Mutational analysis of a minibinder against virginiamycin A acetyltransferase

The binder covers a surface of bacterial virginiamycin A acetyltransferase formed by a helical region and the loops beside it, where exposed tryptophans and isoleucines lie among polar and charged side chains. The binder is 89 residues long and meets this surface mainly with its two helices. All structures and binding effects described here are computed, and none has been measured.

Target sequence: MVGNDVWIGMDACIMPGVKIGDGAIIAAKSVVTKDVQPYTIVGGNPSKELKKRFSDNIITALLDVAWWEWDIEKISNHIDIIMNGDRAALLHMK

Starting binder sequence: SNYLTLALVLGAERALRMLAFLKAVSANLNRRYAAAGSNAKVVVTAEPVDEDDDGRPRHLVSMSADTSGMSDEQIRELRKFMTRVREAV

Modelled complex:
């Protein structure tokens, strides 16, 4: 299953049964053999974690607000908060 | 027919983050358009276009929609969103 806010690079191969967490980025030509944690960038064959997109507390806030479900007006007004991962601002946006 | 288009040239790391963001927004919009009975569809793509001064690839990240199937409100909302993305970059 592939979560929200996920980018899968060209020619990446995701093995059957693998779960891709919300916000994950899969580098091109990767072979993903294990579940990918939320907001984690993976790459290679077999794929390995390259980095997290944000700190753990910001990742938790992004998952809690689930901004990908907001109406477009709300998203439009909070793009910088979503893209930059401002935890305090995210917690007030429910 | 008329199109709304957002196009950004970004380095690889920023392009990946922007592409993921725009794909999530496009999925949200396309679900709402379908629920409203519209055939409108927002499409998000990325392709390499050149390199920065360090030889790292840059990508053209694009979001586009044919407005012919959209209501005036949907057009206004998408245009505002694209403007806000341009301002944030």
């Amino acid at each position: 299953m592939v979560g929200n806010d996920v980018w899968i690079g060209m020619d990446a191969c995701i093995m059957p049964g693998v779960k891709i967490g919300d916000g994950a980025i899969i580098a091109a030509k990767s072979v993903v053999t294990k579940d990918v944690q939320p907001y984690t960038i993976v790459g290679g064959n077999p794929s390995k974690e390259l980095k997290k997109r944000f700190s753990d507390n910001i990742i938790t806030a992004l998952l809690d607000v689930a901004w990908w479900e907001w109406d477009i007006e709300k998203i439009s007004n909070h793009i910088d908060i979503i893209m930059n991962g401002d935890r305090a601002a995210l917690l007030h946006m429910k | 027919s008329n199109y709304l288009t957002l196009a950004l040239v970004l380095g690889a790391e920023r392009a990946l983050r922007m592409l993921a963001f725009l794909k999530a927004v496009s999925a949200n919009l396309n679900r709402r358009y379908a629920a409203a009975g519209s055939n409108a569809k927002v499409v998000v793509t990325a392709e390499p276009v050149d390199e920065d001064d360090d030889g790292r690839p840059r990508h053209l990240v694009s979001m586009s929609a044919d407005t012919s199937g959209m209501s005036d409100e949907q057009i206004r909302e998408l245009r505002k969103f694209m403007t806000r993305v341009r301002e944030a970059v």

Each variant is built from, and compared with, the best design so far, called the reference. Mutations always refer to the binder, and the starting sequence is the first reference.

1. The variant R17Y/V25M alters the first helix, where R17 grazes target R53 and M83, and V25 rests against target W67 and I75. Introduced into this binder, the pair is predicted to be neutral for binding and is not kept. Y17 reaches target I25 and I41 and hydrogen bonds to K51, while M25 keeps the valine's partners. Binder F21, A24 and N28 lose some contacts, which may offset the gains.

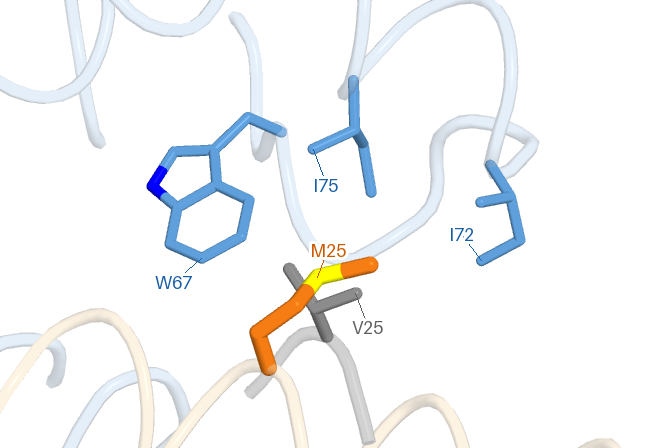
V25M beside target W67, I72 and I75, with the old side chain in gray, the new one in orange and target residues in blue. Only one of the repeated predictions is pictured each time, with dashes for its possible hydrogen bonds; the discussion ignores those that don't recur across predictions.

2. Consider A88Y, at a second-helix alanine that only brushes target I79. Relative to the reference, predicted affinity is raised, and the variant becomes the new reference. The tyrosine lies against target I79, D80 and M83 and hydrogen bonds to N84. A large ring with a polar tip probably suits this mixed surface, most of which alanine is too short to reach.

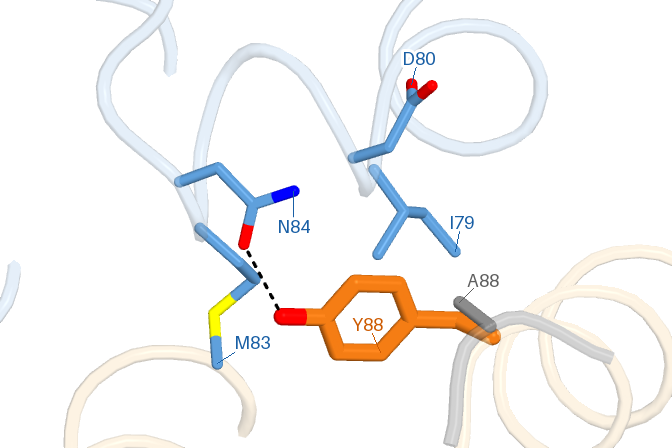
A88Y with target I79, D80, M83 and N84.

3. N39K changes a loop residue that makes no lasting contact with the target. The computed result is weaker binding, so N39 stays. The lysine does not engage the target either, although binder R32 loses its hold on target D71 and the W70 backbone. The contacts offer no clear explanation, and the effect may be indirect.

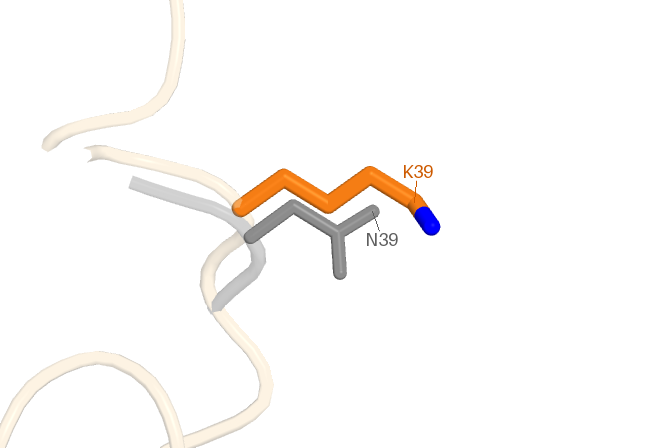
N39K, with no target residue near enough to be drawn.

4. A27R replaces a first-helix alanine that has no regular partner on the target. Here the mutation lowers predicted binding and is discarded. The arginine hydrogen bonds to the backbone of target G3, but binder E13 loses a salt bridge to target K51, and R32 again lets go of W70 and D71. Accommodating the long side chain may disturb the helix more than the new bond repays.

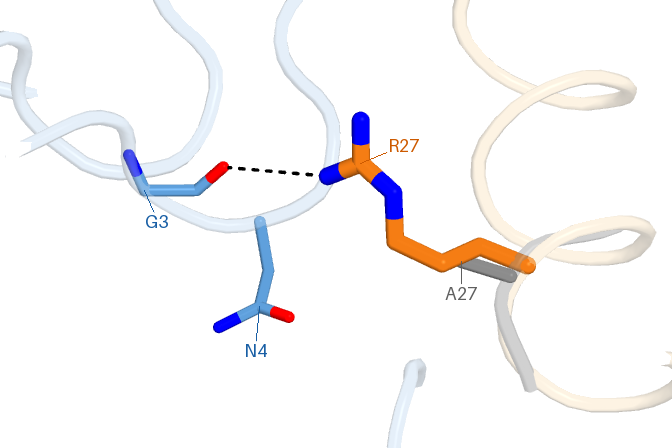
A27R with target G3 and N4.

5. F81H alters a second-helix phenylalanine that lies across target I72, I75, S76 and I79. With histidine in place, the binder is predicted to underperform the reference, and F81 is retained. H81 keeps target I72 and hydrogen bonds to S76 but leaves I75 and I79, while binder V25 also parts from I75. A smaller, polar ring is probably a poor cover for these isoleucines.

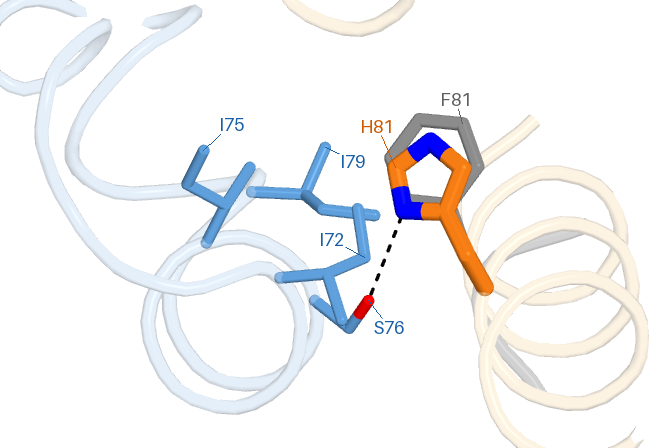
F81H with target I72, I75, S76 and I79.

6. V25A/V85A shortens two valines, V25 against target W67 and I75, and V85 against target I79. Edited in this way, the binder is expected to bind about as strongly, and the reference stands. A25 falls out of contact, A85 only skims target I79, and binder F81 also withdraws from I79. The valines thus seem to contribute little, despite their hydrophobic partners.

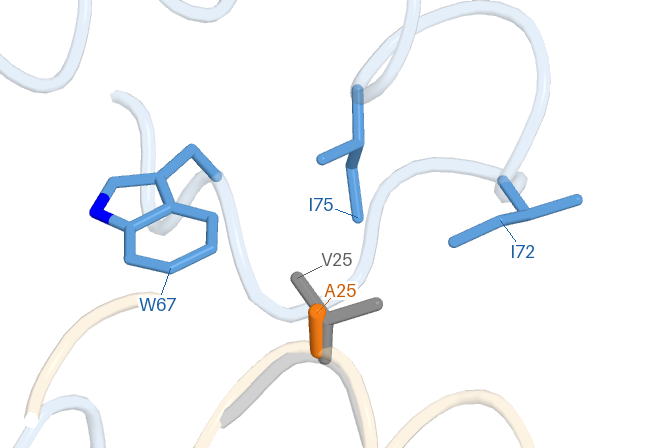
V25A with target W67, I72 and I75.

7. L16M/L19A changes two first-helix leucines, which touch target I25 and W7 respectively. Together these mutations are a predicted improvement for binding, and both enter the reference. M16 contacts target W7 as well as I25, A19 still touches W7, and binder A46, on a strand, now meets it too. A flexible methionine and a small alanine may let the tryptophan settle closer, although this variant cannot separate their contributions.

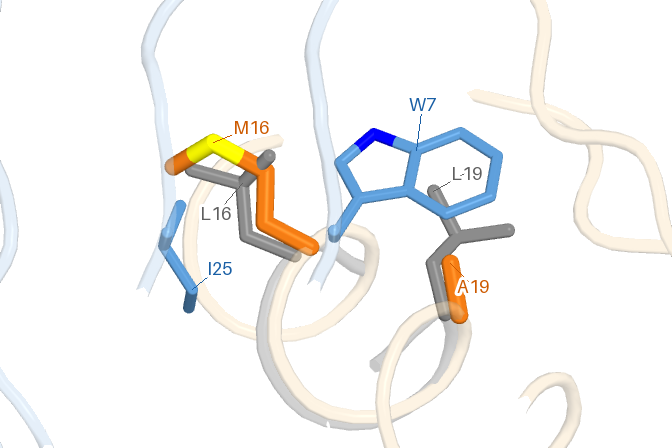
L16M/L19A with target W7 and I25.

8. Consider R31L/Y88N, where R31 grazes target W68, and Y88 covers target I79, D80 and M83 while bonding to N84. Computed affinity is lowered, and neither mutation is kept. L31 has no persistent contact, and N88 retains target I79 and D80 but gives up M83 and N84. Losing the tyrosine's reach is a plausible cause, consistent with variant 2, but R31L may share the responsibility.

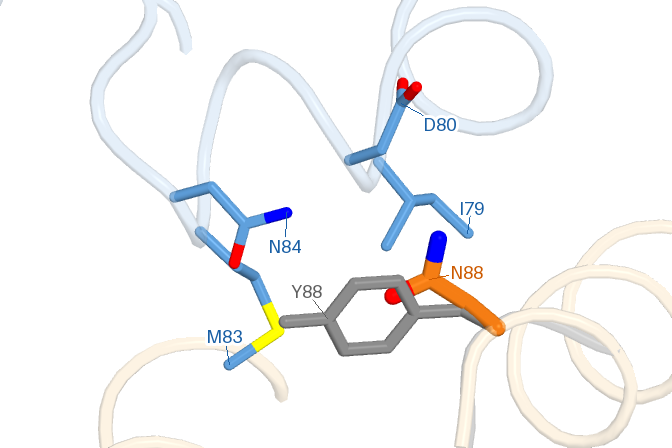
Y88N with target I79, D80, M83 and N84.

9. A20V enlarges a first-helix alanine that sits against target V6 and W7. The calculation gives much weaker binding, and the variant is dropped. Valine touches target D5, W7 and I25 but no longer V6, and binder A46 separates from W7. The likely reason is crowding, with the branched side chain wedging apart closely fitted surfaces.

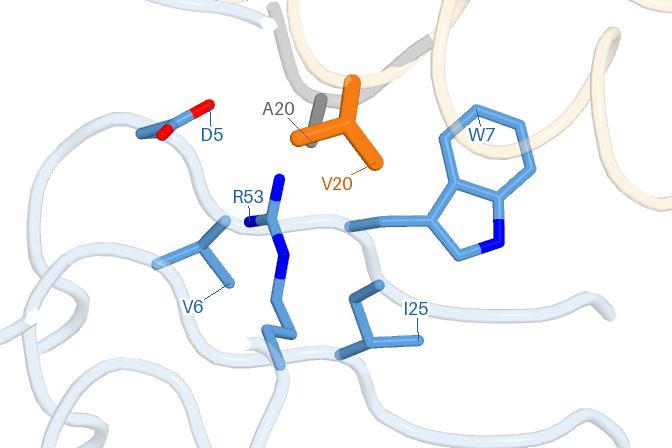
A20V with target D5, V6, W7, I25 and R53.

10. A20H places a polar ring at the same site, where alanine meets target V6 and W7. This mutation sharply lowers predicted binding, so A20 remains. Histidine touches target V6 and hydrogen bonds to the backbone of D5 and V6, but it loses W7, and binder V85 loses target I79. Since two chemically different replacements fare so poorly, size is probably the constraint.

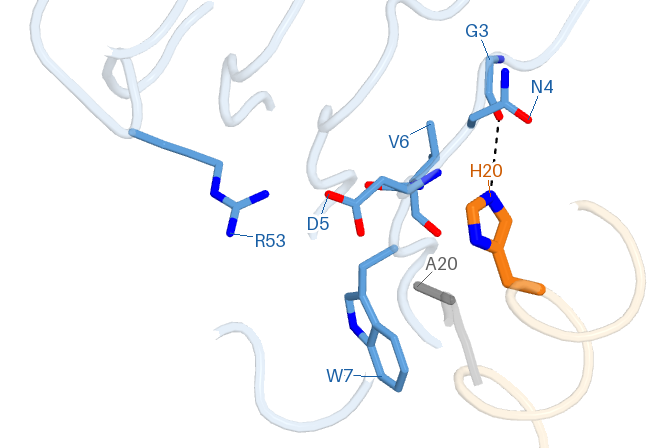
A20H with target G3, N4, D5, V6, W7 and R53.

11. F21L alters a first-helix phenylalanine surrounded by target W67, I75, I79, I82 and M83. With leucine in place, the binder appears in the model to roughly match the reference, which keeps F21. L21 holds target W67, I82 and M83 while releasing I75 and I79. A sizeable hydrophobic side chain apparently suffices here, even without an aromatic ring.

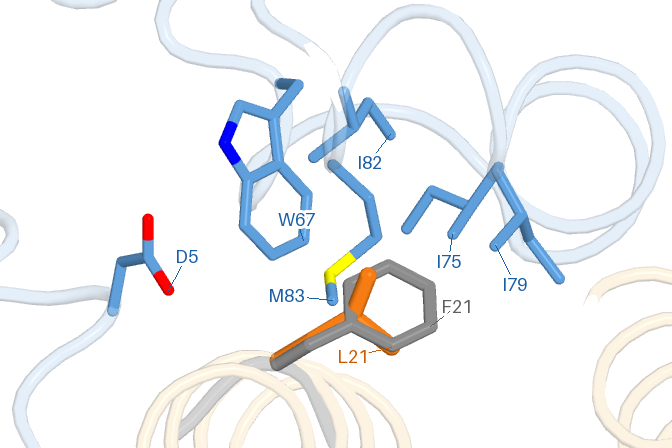
F21L with target D5, W67, I75, I79, I82 and M83.

12. K80E/F81Y changes neighbors in the second helix: K80 forms a salt bridge with target E73, and F81 spans target I72, I75, S76 and I79. So edited, the binder is expected to bind less strongly, and the pair is set aside. E80 loses the bridge, and Y81 keeps only target I72 and S76. Either an acid near E73 or a hydroxyl among the isoleucines could be responsible, the latter echoing F81H.

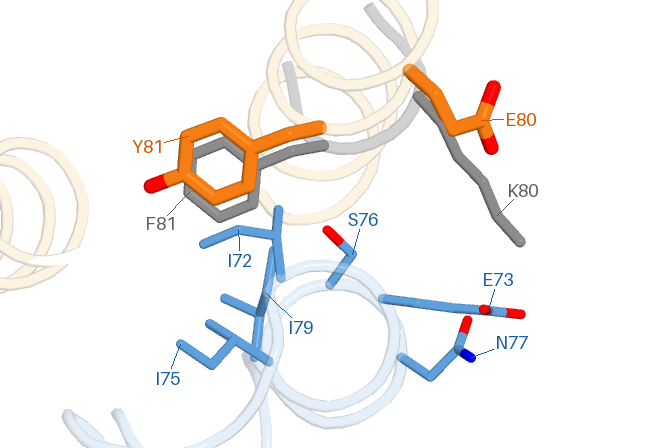
K80E/F81Y with target I72, E73, I75, S76, N77 and I79.

13. R32G removes a first-helix arginine that touches target D71 and hydrogen bonds to the backbone of E69 and W70. The mutation is computed to be a neutral change and is not adopted. Glycine replaces none of these interactions, though binder K23 and V25 gain contact with target W7 and W67 respectively. The arginine seems dispensable, so its lost contacts are unlikely to explain variants 3 and 4.

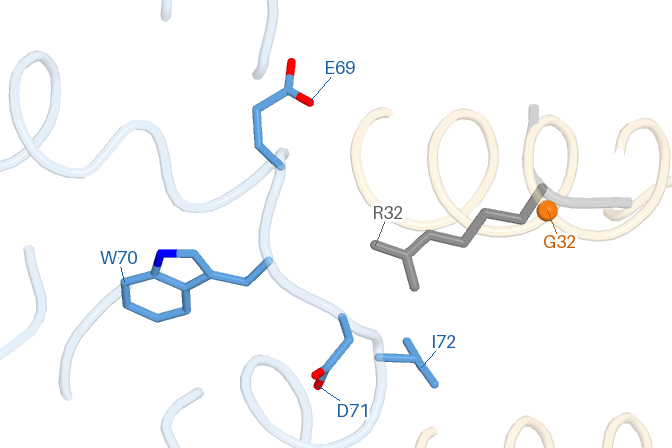
R32G with target E69, W70, D71 and I72.

14. Consider R17P, at an arginine whose positive charge lies close to target K51 and R53. Predicted affinity is raised, and the proline joins the reference. P17 rests against target I25, and the backbone of binder F21 gains a hydrogen bond to target D5. Relief of repulsion probably helps, yet tyrosine also removed the charge in variant 1, alongside V25M, without a net gain. Proline's compact shape or constrained backbone may therefore matter too.

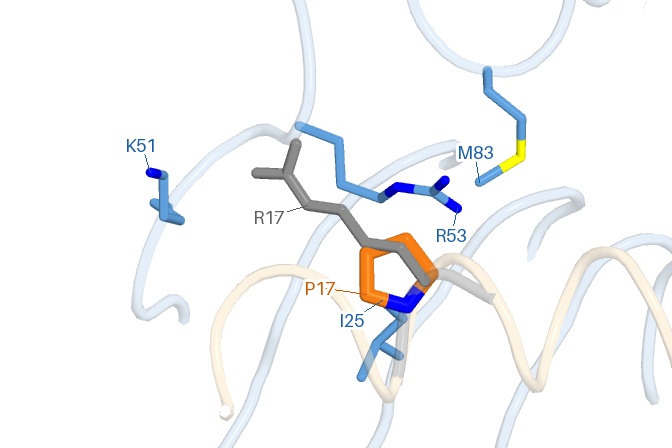
R17P with target I25, K51, R53 and M83.

15. E77R reverses the charge of a second-helix glutamate that leans on target I72. Computed binding is essentially unaltered, and the reference is unchanged. R77 keeps that contact and adds a salt bridge to target E73, while binder R32 picks up target D71. The bridge may be worth little because water competes for exposed charges.

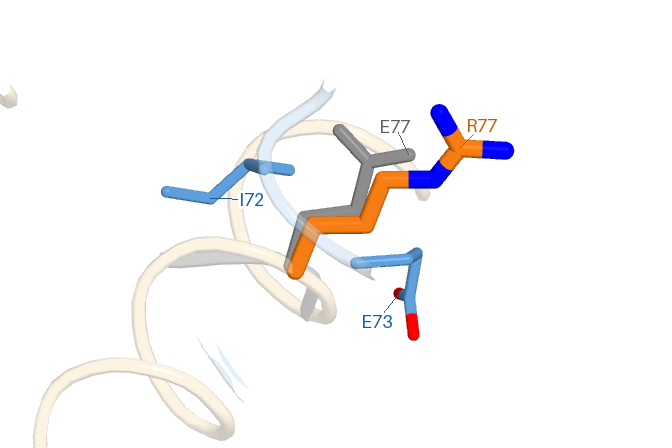
E77R with target I72 and E73.

16. A7R/E77R combines the same reversal, beside target I72, with a mutation at a strand alanine that has no stable target contact. The pair keeps predicted binding steady and is not carried forward. R7 finds no partner, and R77 touches target I72 without bridging to E73. The similar outcome with and without that bridge suggests that it adds little.

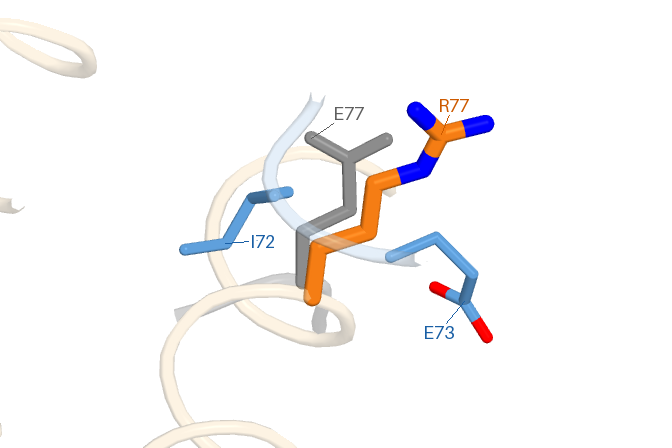
E77R, from the double variant, with target I72 and E73.

17. A19L restores the original leucine where alanine now touches target W7. With leucine back, the binder is predicted to underperform the reference, so A19 is kept. L19 also touches W7, and binder R32 gains target D71, so the contacts alone do not explain the decline. The result does suggest that the smaller residue contributed to the gain in variant 7, perhaps by leaving the tryptophan more room.

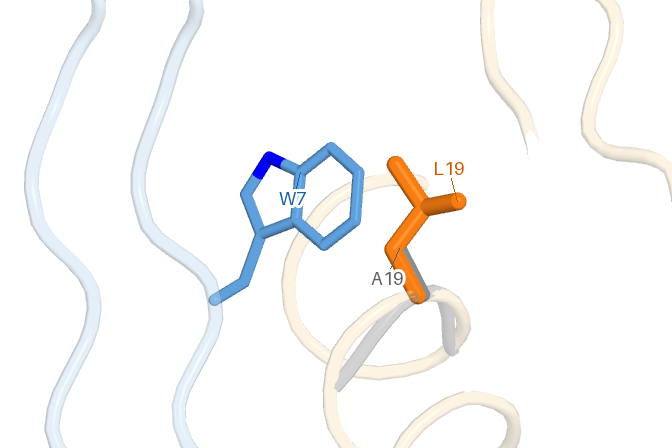
A19L with target W7.

The best design overall is variant 14, which carries L16M/R17P/L19A/A88Y. It is predicted to bind far better than the starting binder, and its interface is modelled with confidence.

Final binder sequence: SNYLTLALVLGAERAMPMAAFLKAVSANLNRRYAAAGSNAKVVVTAEPVDEDDDGRPRHLVSMSADTSGMSDEQIRELRKFMTRVREYV

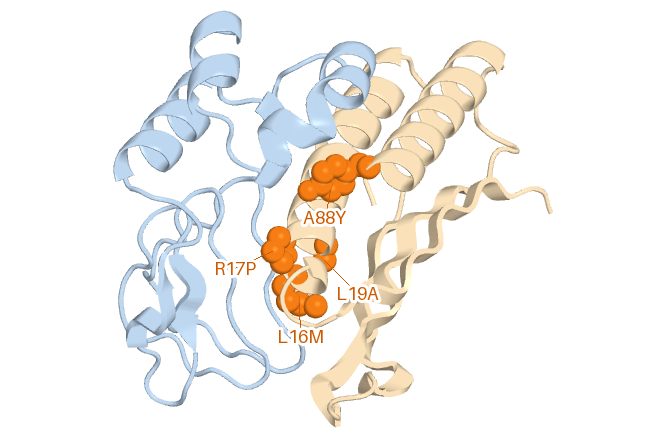
The final complex, with the target in pale blue, the binder in pale orange and side chains that differ from the start as orange spheres.

The predictions favor a close fit between the first helix and target D5, V6, W7 and I25. Binder positions 19 and 20 do best with alanine, and enlarging position 20 is the most damaging change tried. Methionine at 16 accompanies this fit, though it is never tested alone. At 17, compact, uncharged proline is preferred to an arginine facing target K51 and R53.

On the target's helical region, the predictions favor hydrophobic cover: phenylalanine or leucine at binder position 21 against W67, I82 and M83, and phenylalanine at 81 against I72 and I79. Tyrosine at 88 extends the interface to target M83 and N84. Lysine at 80, opposite target E73, is prudent to keep, although its role is not isolated. Binder positions 25, 32, 77 and 85 tolerate the changes tried. The changes to avoid are bulk beside target W7, a more polar ring at 81, and the basic residues tried at 27 and 39. An added hydrogen bond or salt bridge is not in itself enough to improve predicted binding.